The target is a UPAR/Ly6 domain-containing protein from the lizard Podarcis lilfordi, and the sequence shown may be just one domain of it.

Target sequence: MAPKNQILLLAISAFLPLTSGDPLLCRDCTVTEEGCIGVEGSDRICIADPELESCNIVNAYEEGKLIWTKVGCGPKEACDTKQQVTKHIHVEYKCCEESKSSIGIDFCNDGL

Starting binder, a 65-residue minibinder: QKLTPEQRIFRQAIVEELRKQEARGKDELNEELKNTKDPEERKEIKKRMKLLDSLFTGNIADVQQ

This is the structural model for those sequences.
Amino acid sequence: MAPKNQILLLAISAFLPLTSGDPLLCRDCTVTEEGCIGVEGSDRICIADPELESCNIVNAYEEGKLIWTKVGCGPKEACDTKQQVTKHIHVEYKCCEESKSSIGIDFCNDGL
Amino acid sequence: QKLTPEQRIFRQAIVEELRKQEARGKDELNEELKNTKDPEERKEIKKRMKLLDSLFTGNIADVQQ
């Protein structure tokens, strides 16, 4: 029965890449005091791979003052971490993975 | 996409502020590097400098579009 079990495992593996539920859409921009500024030519949206990525917010602080926020798509491994980059600059990562498909397009990282 | 002259000036001002913030961080890390002799600690400071550069480069690219 090893060959039959081996075939089942391959079939399961083939389905795992095909677990293509709804794509996770995320807001994708740099947020400053003056607004959300994104890559030209995009609708300020990125698509997260739901298995490896999430929507995120990256907050950067200098001496405790928020200096910028970037929202986008990023690896799940970074979620809920804090990195001290310099003595005075640190970044914090927050993530969300819920698709909002009600009226209008609301991305989960639109207001974390 | 066409930027108005006002939008172009606004975006350039943001880029300048981002570069100032990054420059302050780089100066701090360079000072730490200057005062650090241990090779492994120096390697870690250089990793943090790369992280700083990566973070700000992405934001500057967004704004310069």

The site is a face of strands bearing the target's T30, E62, I67, W68, K70, V91 and Q83, bordered by loops that carry T32 to E40 and V85 to H88. The binder lays two helices across it. All structures and binding outcomes here are computed predictions, not measurements. Each variant is compared with the reference, the best design so far.

## Variant 1: E40K/T57G

The binder's E40 and T57, both in helix 2, have no steady target contact. With these substitutions, recognition of the target is predicted to improve, and both are carried forward. Neither new residue engages the target, and binder E28 loses some of its hold on target T86 and K87, so the contacts do not explain the gain.

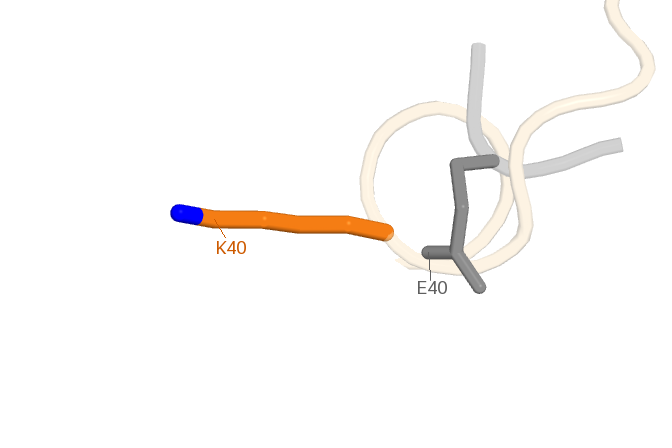
E40K, with no target residue near enough to draw; close-ups show old side chains in gray, new ones in orange and target residues in blue. Dashes in these pictures mark polar contacts in a single prediction; the discussion ignores those that don't recur across predictions.

## Variant 2: F56K

Binder F56, in helix 2, packs against the target's W68 and I89. Predicted affinity for the lysine variant drops sharply, and no reliable pose emerges. A charged, flexible side chain is probably a poor replacement for a ring on this hydrophobic patch.

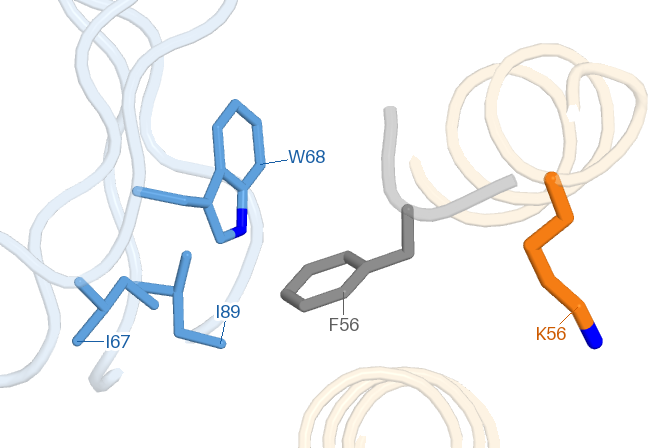
F56K laid onto the earlier pose, with target I67, W68 and I89.

## Variant 3: Q1A/Q21Y/N59Y

The binder's terminal Q1 grazes target E40, Q21 in helix 1 rests on I67, and N59 in helix 2 hydrogen-bonds to T30 while packing against W68 and K70. In the model, these substitutions hurt binding badly, leaving its geometry uncertain. Either tyrosine could crowd the strands.

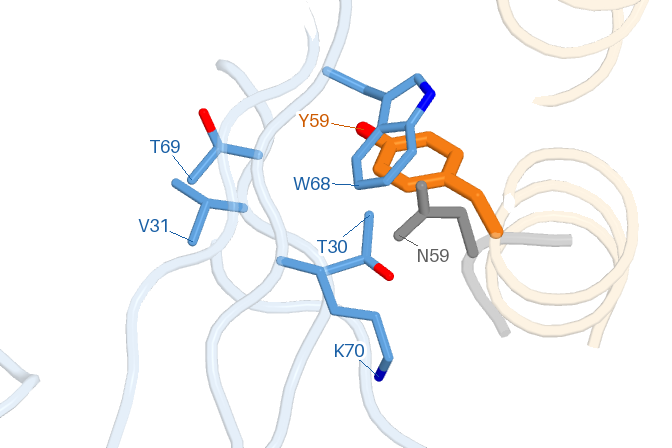
N59Y among target T30, W68 and K70.

## Variant 4: Q21R

Here binder Q21, lying against target I67, changes alone. The computed effect is strongly unfavorable. Arginine keeps I67 and adds a salt bridge to target E62, but binder I14 leaves target T32 and binder E28 loses contacts with T86 and H88. The longer side chain may fit only by disturbing the rest of helix 1.

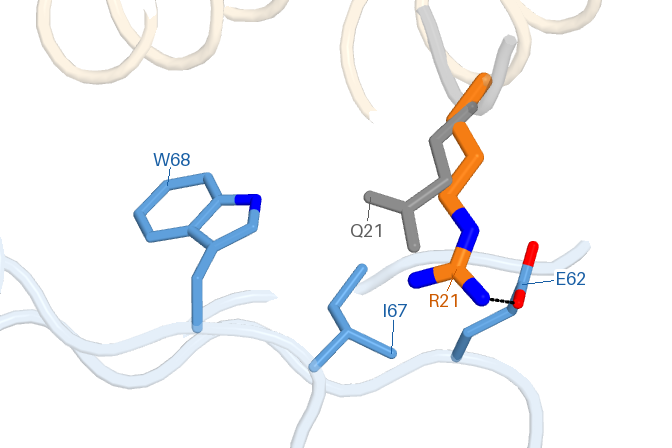
Q21R beside target E62, I67 and W68.

## Variant 5: N59Y/Q65R

Binder N59 sits among the target's T30, W68 and K70, and the terminal Q65 touches target E40. Recognition is expected to deteriorate severely, with no dependable pose. Both variants containing N59Y fare this way, which suggests the ring is too large, though it is never tested alone.

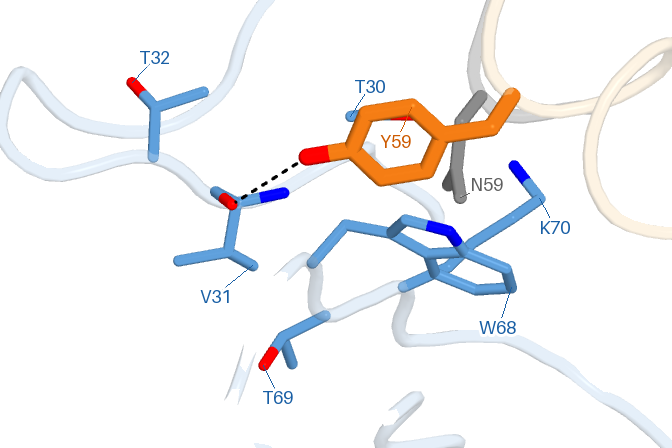
N59Y with target T30, T32, W68 and K70.

## Variant 6: L18I/D62S

Binder L18, in helix 1, leans on target W68. Binder D62, in helix 2, hydrogen-bonds to the side chain and backbone of target T30 and forms a salt bridge with K70, while lying near the like-charged D28. Predicted affinity falls steeply, and the binder cannot be placed with confidence. Serine cannot reproduce that charged network, a likely cause, although isoleucine may contribute.

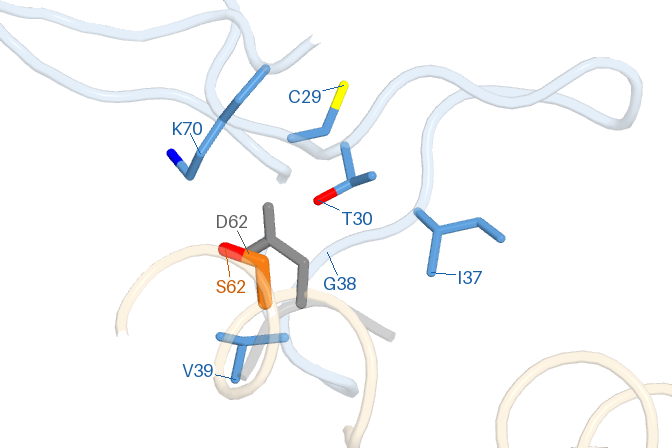
D62S near target C29, T30, G38 and K70.

## Variant 7: E28Y

Binder E28, in helix 1, hydrogen-bonds to the target's T86 and H88. Tyrosine does great harm to modelled binding and yields no convincing pose. The carboxylate probably secures this loop by accepting hydrogen bonds in a way a bulky phenol cannot.

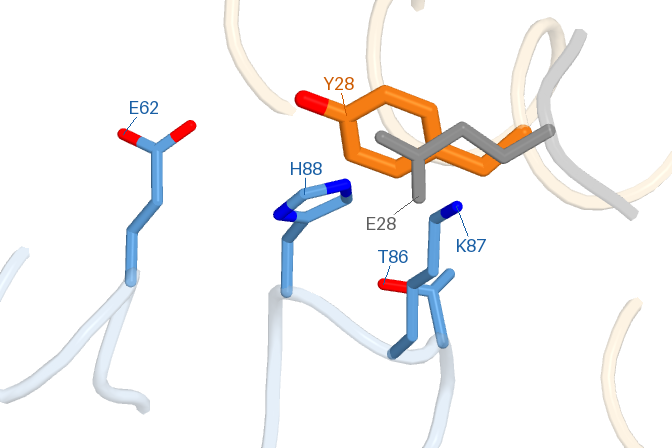
E28Y beside target T86, K87 and H88.

## Variant 8: I14F/N59S/D62G

Binder I14, in helix 1, touches target T32, while N59 and D62 both bond to target T30 and contact K70. The prediction is heavily unfavorable. F14 reaches T30 as well as T32, but S59 only brushes T30 and K70, and G62 merely skims V39. Losing the polar network again looks costly.

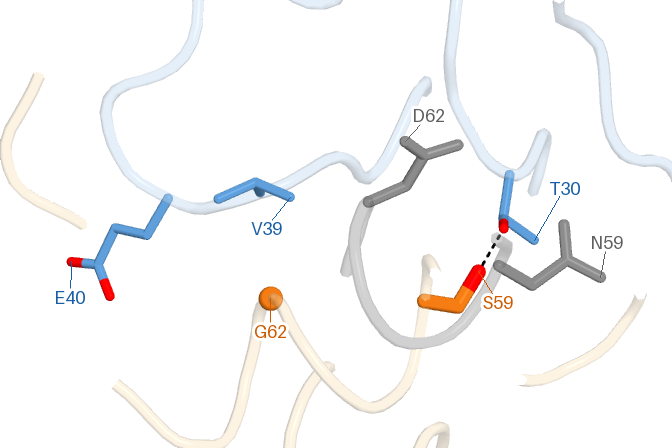
D62G/N59S, the old binder laid onto the new pose, with target T30, V39 and E40.

## Variant 9: F10Y

Binder F10, in helix 1, lies against the target's T32 and E34. With tyrosine, recognition is predicted to improve, and the substitution joins the reference. Y10 keeps only E34, while binder E28 regains its packing on target T86 and K87 and its bond to the K87 backbone. A hydroxyl may suit this exposed, acidic edge, though no new hydrogen bond from it appears.

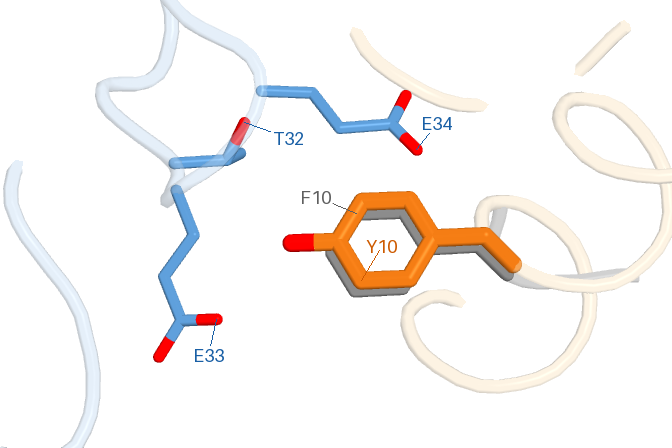
F10Y beside target T32, E33 and E34.

## Variant 10: L18Y/Q21H/K47R

Binder L18 and Q21 contact target W68 and I67 respectively, while K47 in helix 2 has no steady partner. Predicted affinity goes down markedly. Y18 adds target T30, H21 keeps I67, and R47 hydrogen-bonds to Q83. However, the pose shifts, separating binder F56 from target I89 and loosening binder E28 on its loop, which may outweigh the additions.

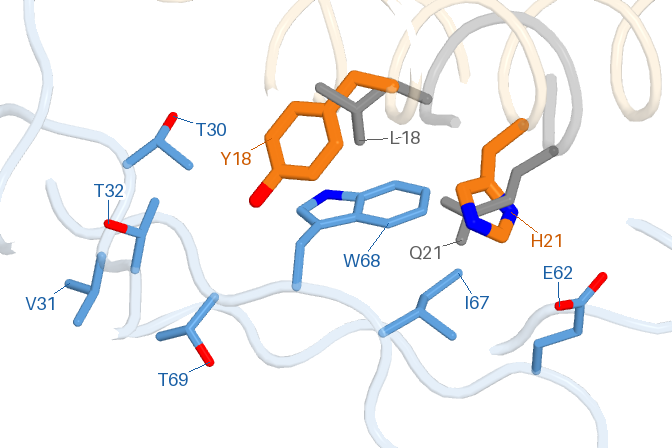
Q21H/L18Y with target T30, E62, I67 and W68.

## Variant 11: L18V/Q21R/L51Y

Binder L18 and Q21 cover target W68 and I67, and L51 in helix 2 packs against V85. These substitutions greatly impair computed binding, and the pose is unresolved. Q21R, already damaging alone, may be sufficient explanation.

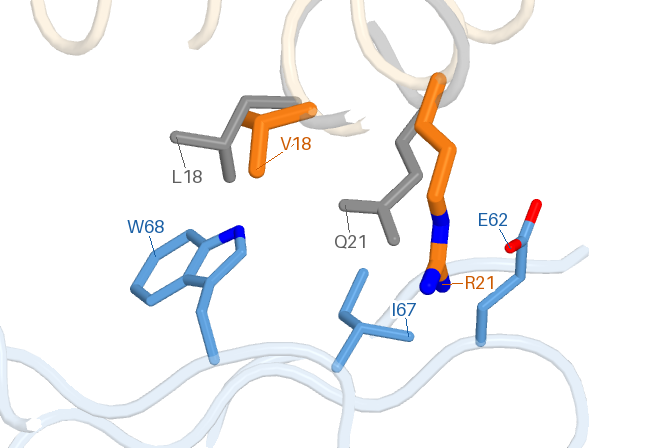
Q21R/L18V laid onto the earlier pose, with target E62, I67 and W68.

## Variant 12: Q21H/G58A/N59A

Binder Q21 touches target I67, G58 barely reaches K70, and N59 contacts T30, W68 and K70. The predicted effect is favorable, and all three substitutions are kept. H21 adds a hydrogen bond to target E62, A58 packs against K70, and A59 retains W68 while bonding to T30 through its backbone. Binder F56 also gains target I67, and L51 gains Q83. Alanine favors helices and may let helix 2 sit snugly, but the credit cannot be divided.

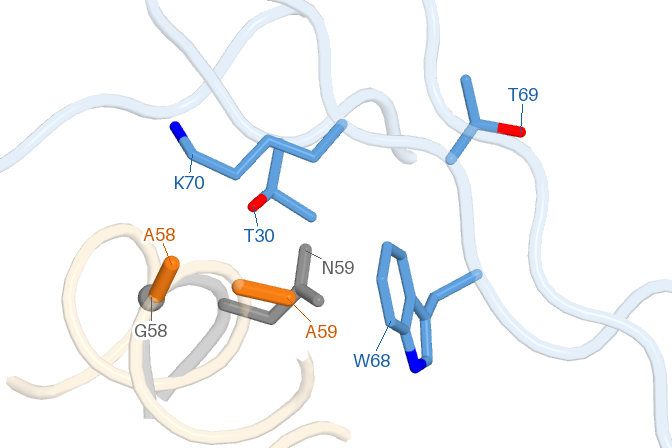
N59A/G58A against target T30, W68 and K70.

## Variant 13: L18Y/N30R

Binder L18 rests on target W68, while binder N30 in helix 1 has no steady contact. Recognition is expected to continue essentially unaltered, so the reference stays. Y18 adds target T30, and R30 finds no partner. Tyrosine evidently fits in this background, suggesting that variant 10 suffered from K47R or from its particular combination.

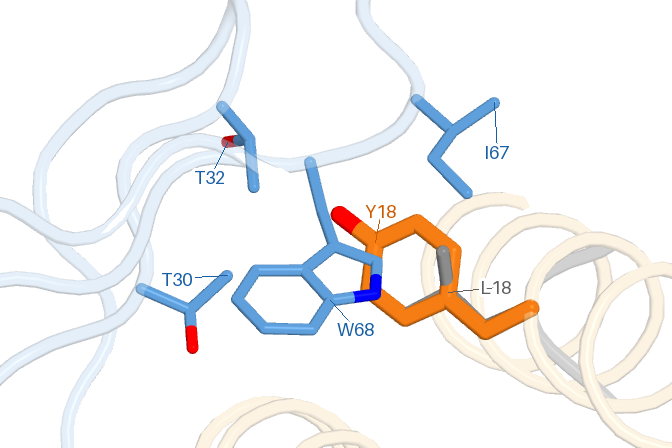
L18Y with target T30, T32, I67 and W68.

## Variant 14: R11K/L29W/F56Y

In helix 1, binder R11 forms a salt bridge with target E34 and touches I37, and L29 touches T86. Binder F56 covers target I67, W68 and I89. Predicted affinity plunges. W29 spreads along target Q84 to K87, but K11 loses the salt bridge, Y56 keeps only W68, now with a hydrogen bond, and binder H21 leaves E62 and I67. The added loop contacts apparently cannot repay these losses.

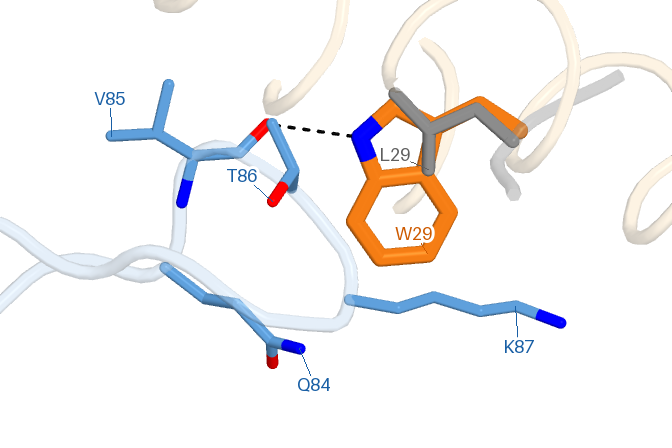
L29W along target Q84, V85, T86 and K87.

## Variant 15: Y10R/H21L

Binder Y10 packs against target E34, and H21 engages E62 and I67. The pair substantially weakens modelled binding. R10 gains a salt bridge to E34, while L21 keeps I67 but cannot hydrogen-bond to E62. That lost bond or the lost ring at position 10 could be responsible.

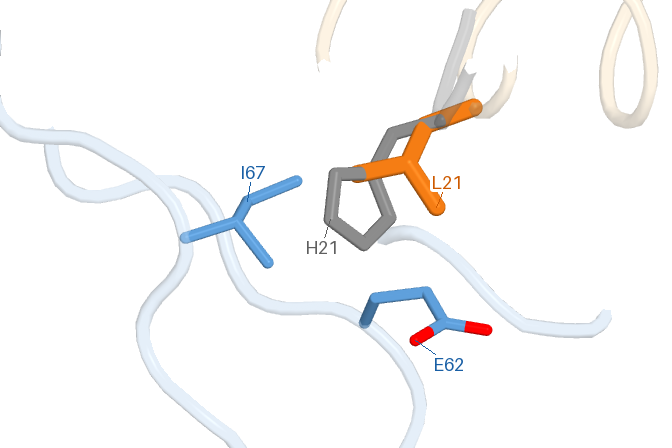
H21L beside target E62 and I67.

## Variant 16: Q12R/L18Y

Binder Q12, in helix 1, has no steady partner, and L18 contacts target W68. The computation shows no appreciable effect, and neither substitution is retained. R12 stays unengaged and Y18 again reaches target T30, a contact that seems to add little.

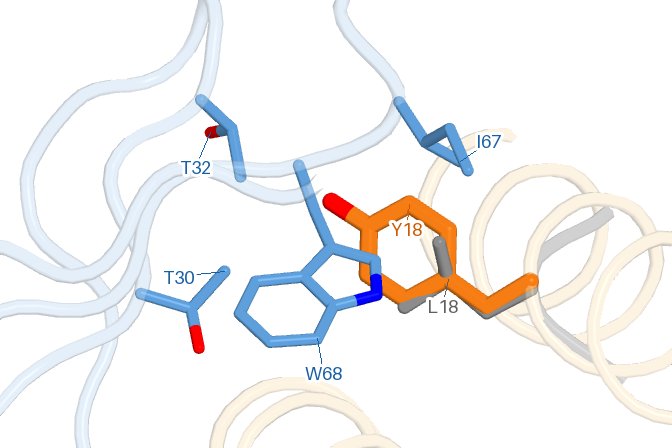
L18Y near target T30, I67 and W68.

## Variant 17: F56L/A59E

Binder F56 spans target I67, W68 and I89, and A59 adjoins T30 and W68. Recognition is predicted to deteriorate drastically, with no trustworthy pose. Leucine may underfill the hydrophobic patch, and glutamate may bring charge into a closely packed spot.

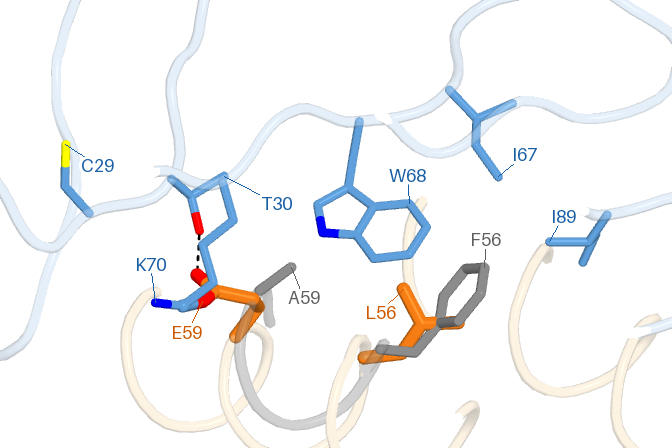
A59E/F56L among target T30, I67, W68, K70 and I89.

## Variant 18: L18D/A59I

Binder L18 and A59 both pack against target W68, and A59 also bonds to T30. Predicted affinity stays about the same, and the reference stands. D18 scarcely touches W68, whereas I59 packs against T30, W68 and K70, and binder L52 gains target T86. Either both positions tolerate these residues or isoleucine offsets a loss at 18.

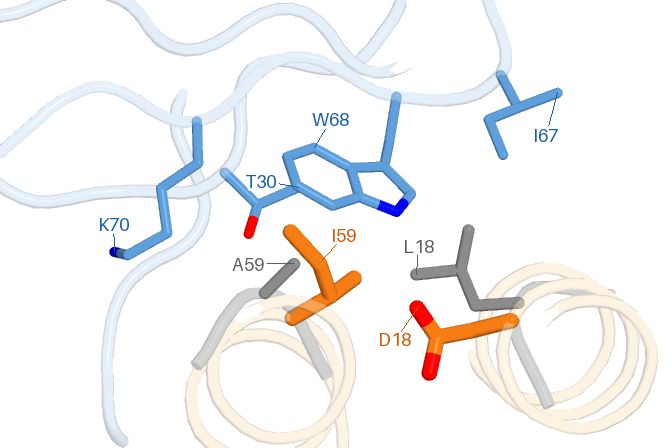
A59I/L18D with target T30, I67, W68 and K70.

## What the target wants

The best design is variant 12, carrying F10Y/Q21H/E40K/T57G/G58A/N59A. Its modelled interface is confident, and its predicted binding is far better than the starting binder's.

Final sequence: QKLTPEQRIYRQAIVEELRKHEARGKDELNEELKNTKDPKERKEIKKRMKLLDSLFGAAIADVQQ

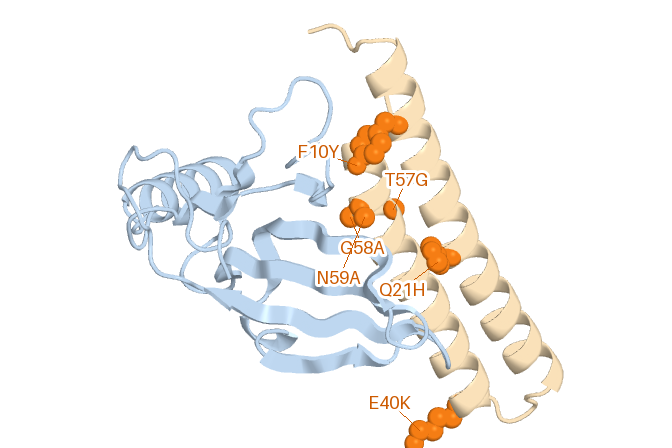
The final complex, with the target pale blue, the binder pale orange and side chains that differ from the start as orange spheres.

The predictions favor a hydrophobic center on helix 2, with binder F56 over target I67, W68 and I89, supported by leucines 51, 52 and 55 against V85, V91 and W68. Around it they favor polar anchors: binder E28 on the target's T86 to H88 loop, D62 on T30 and K70, H21 and R24 on E62, and Y10 and R11 at E34. Alanines suit binder positions 58 and 59, with room for isoleucine at 59, while position 18 can accept quite different side chains in the current background.

The clearest things to avoid, each predicted to be harmful alone, are lysine at binder position 56, tyrosine at 28 and arginine at 21. Combined substitutions also argue against any other replacement tried for F56, removing D62, or placing tyrosine or glutamate at 59. Extra salt bridges and bigger side chains bring no predicted gain here when existing anchors loosen.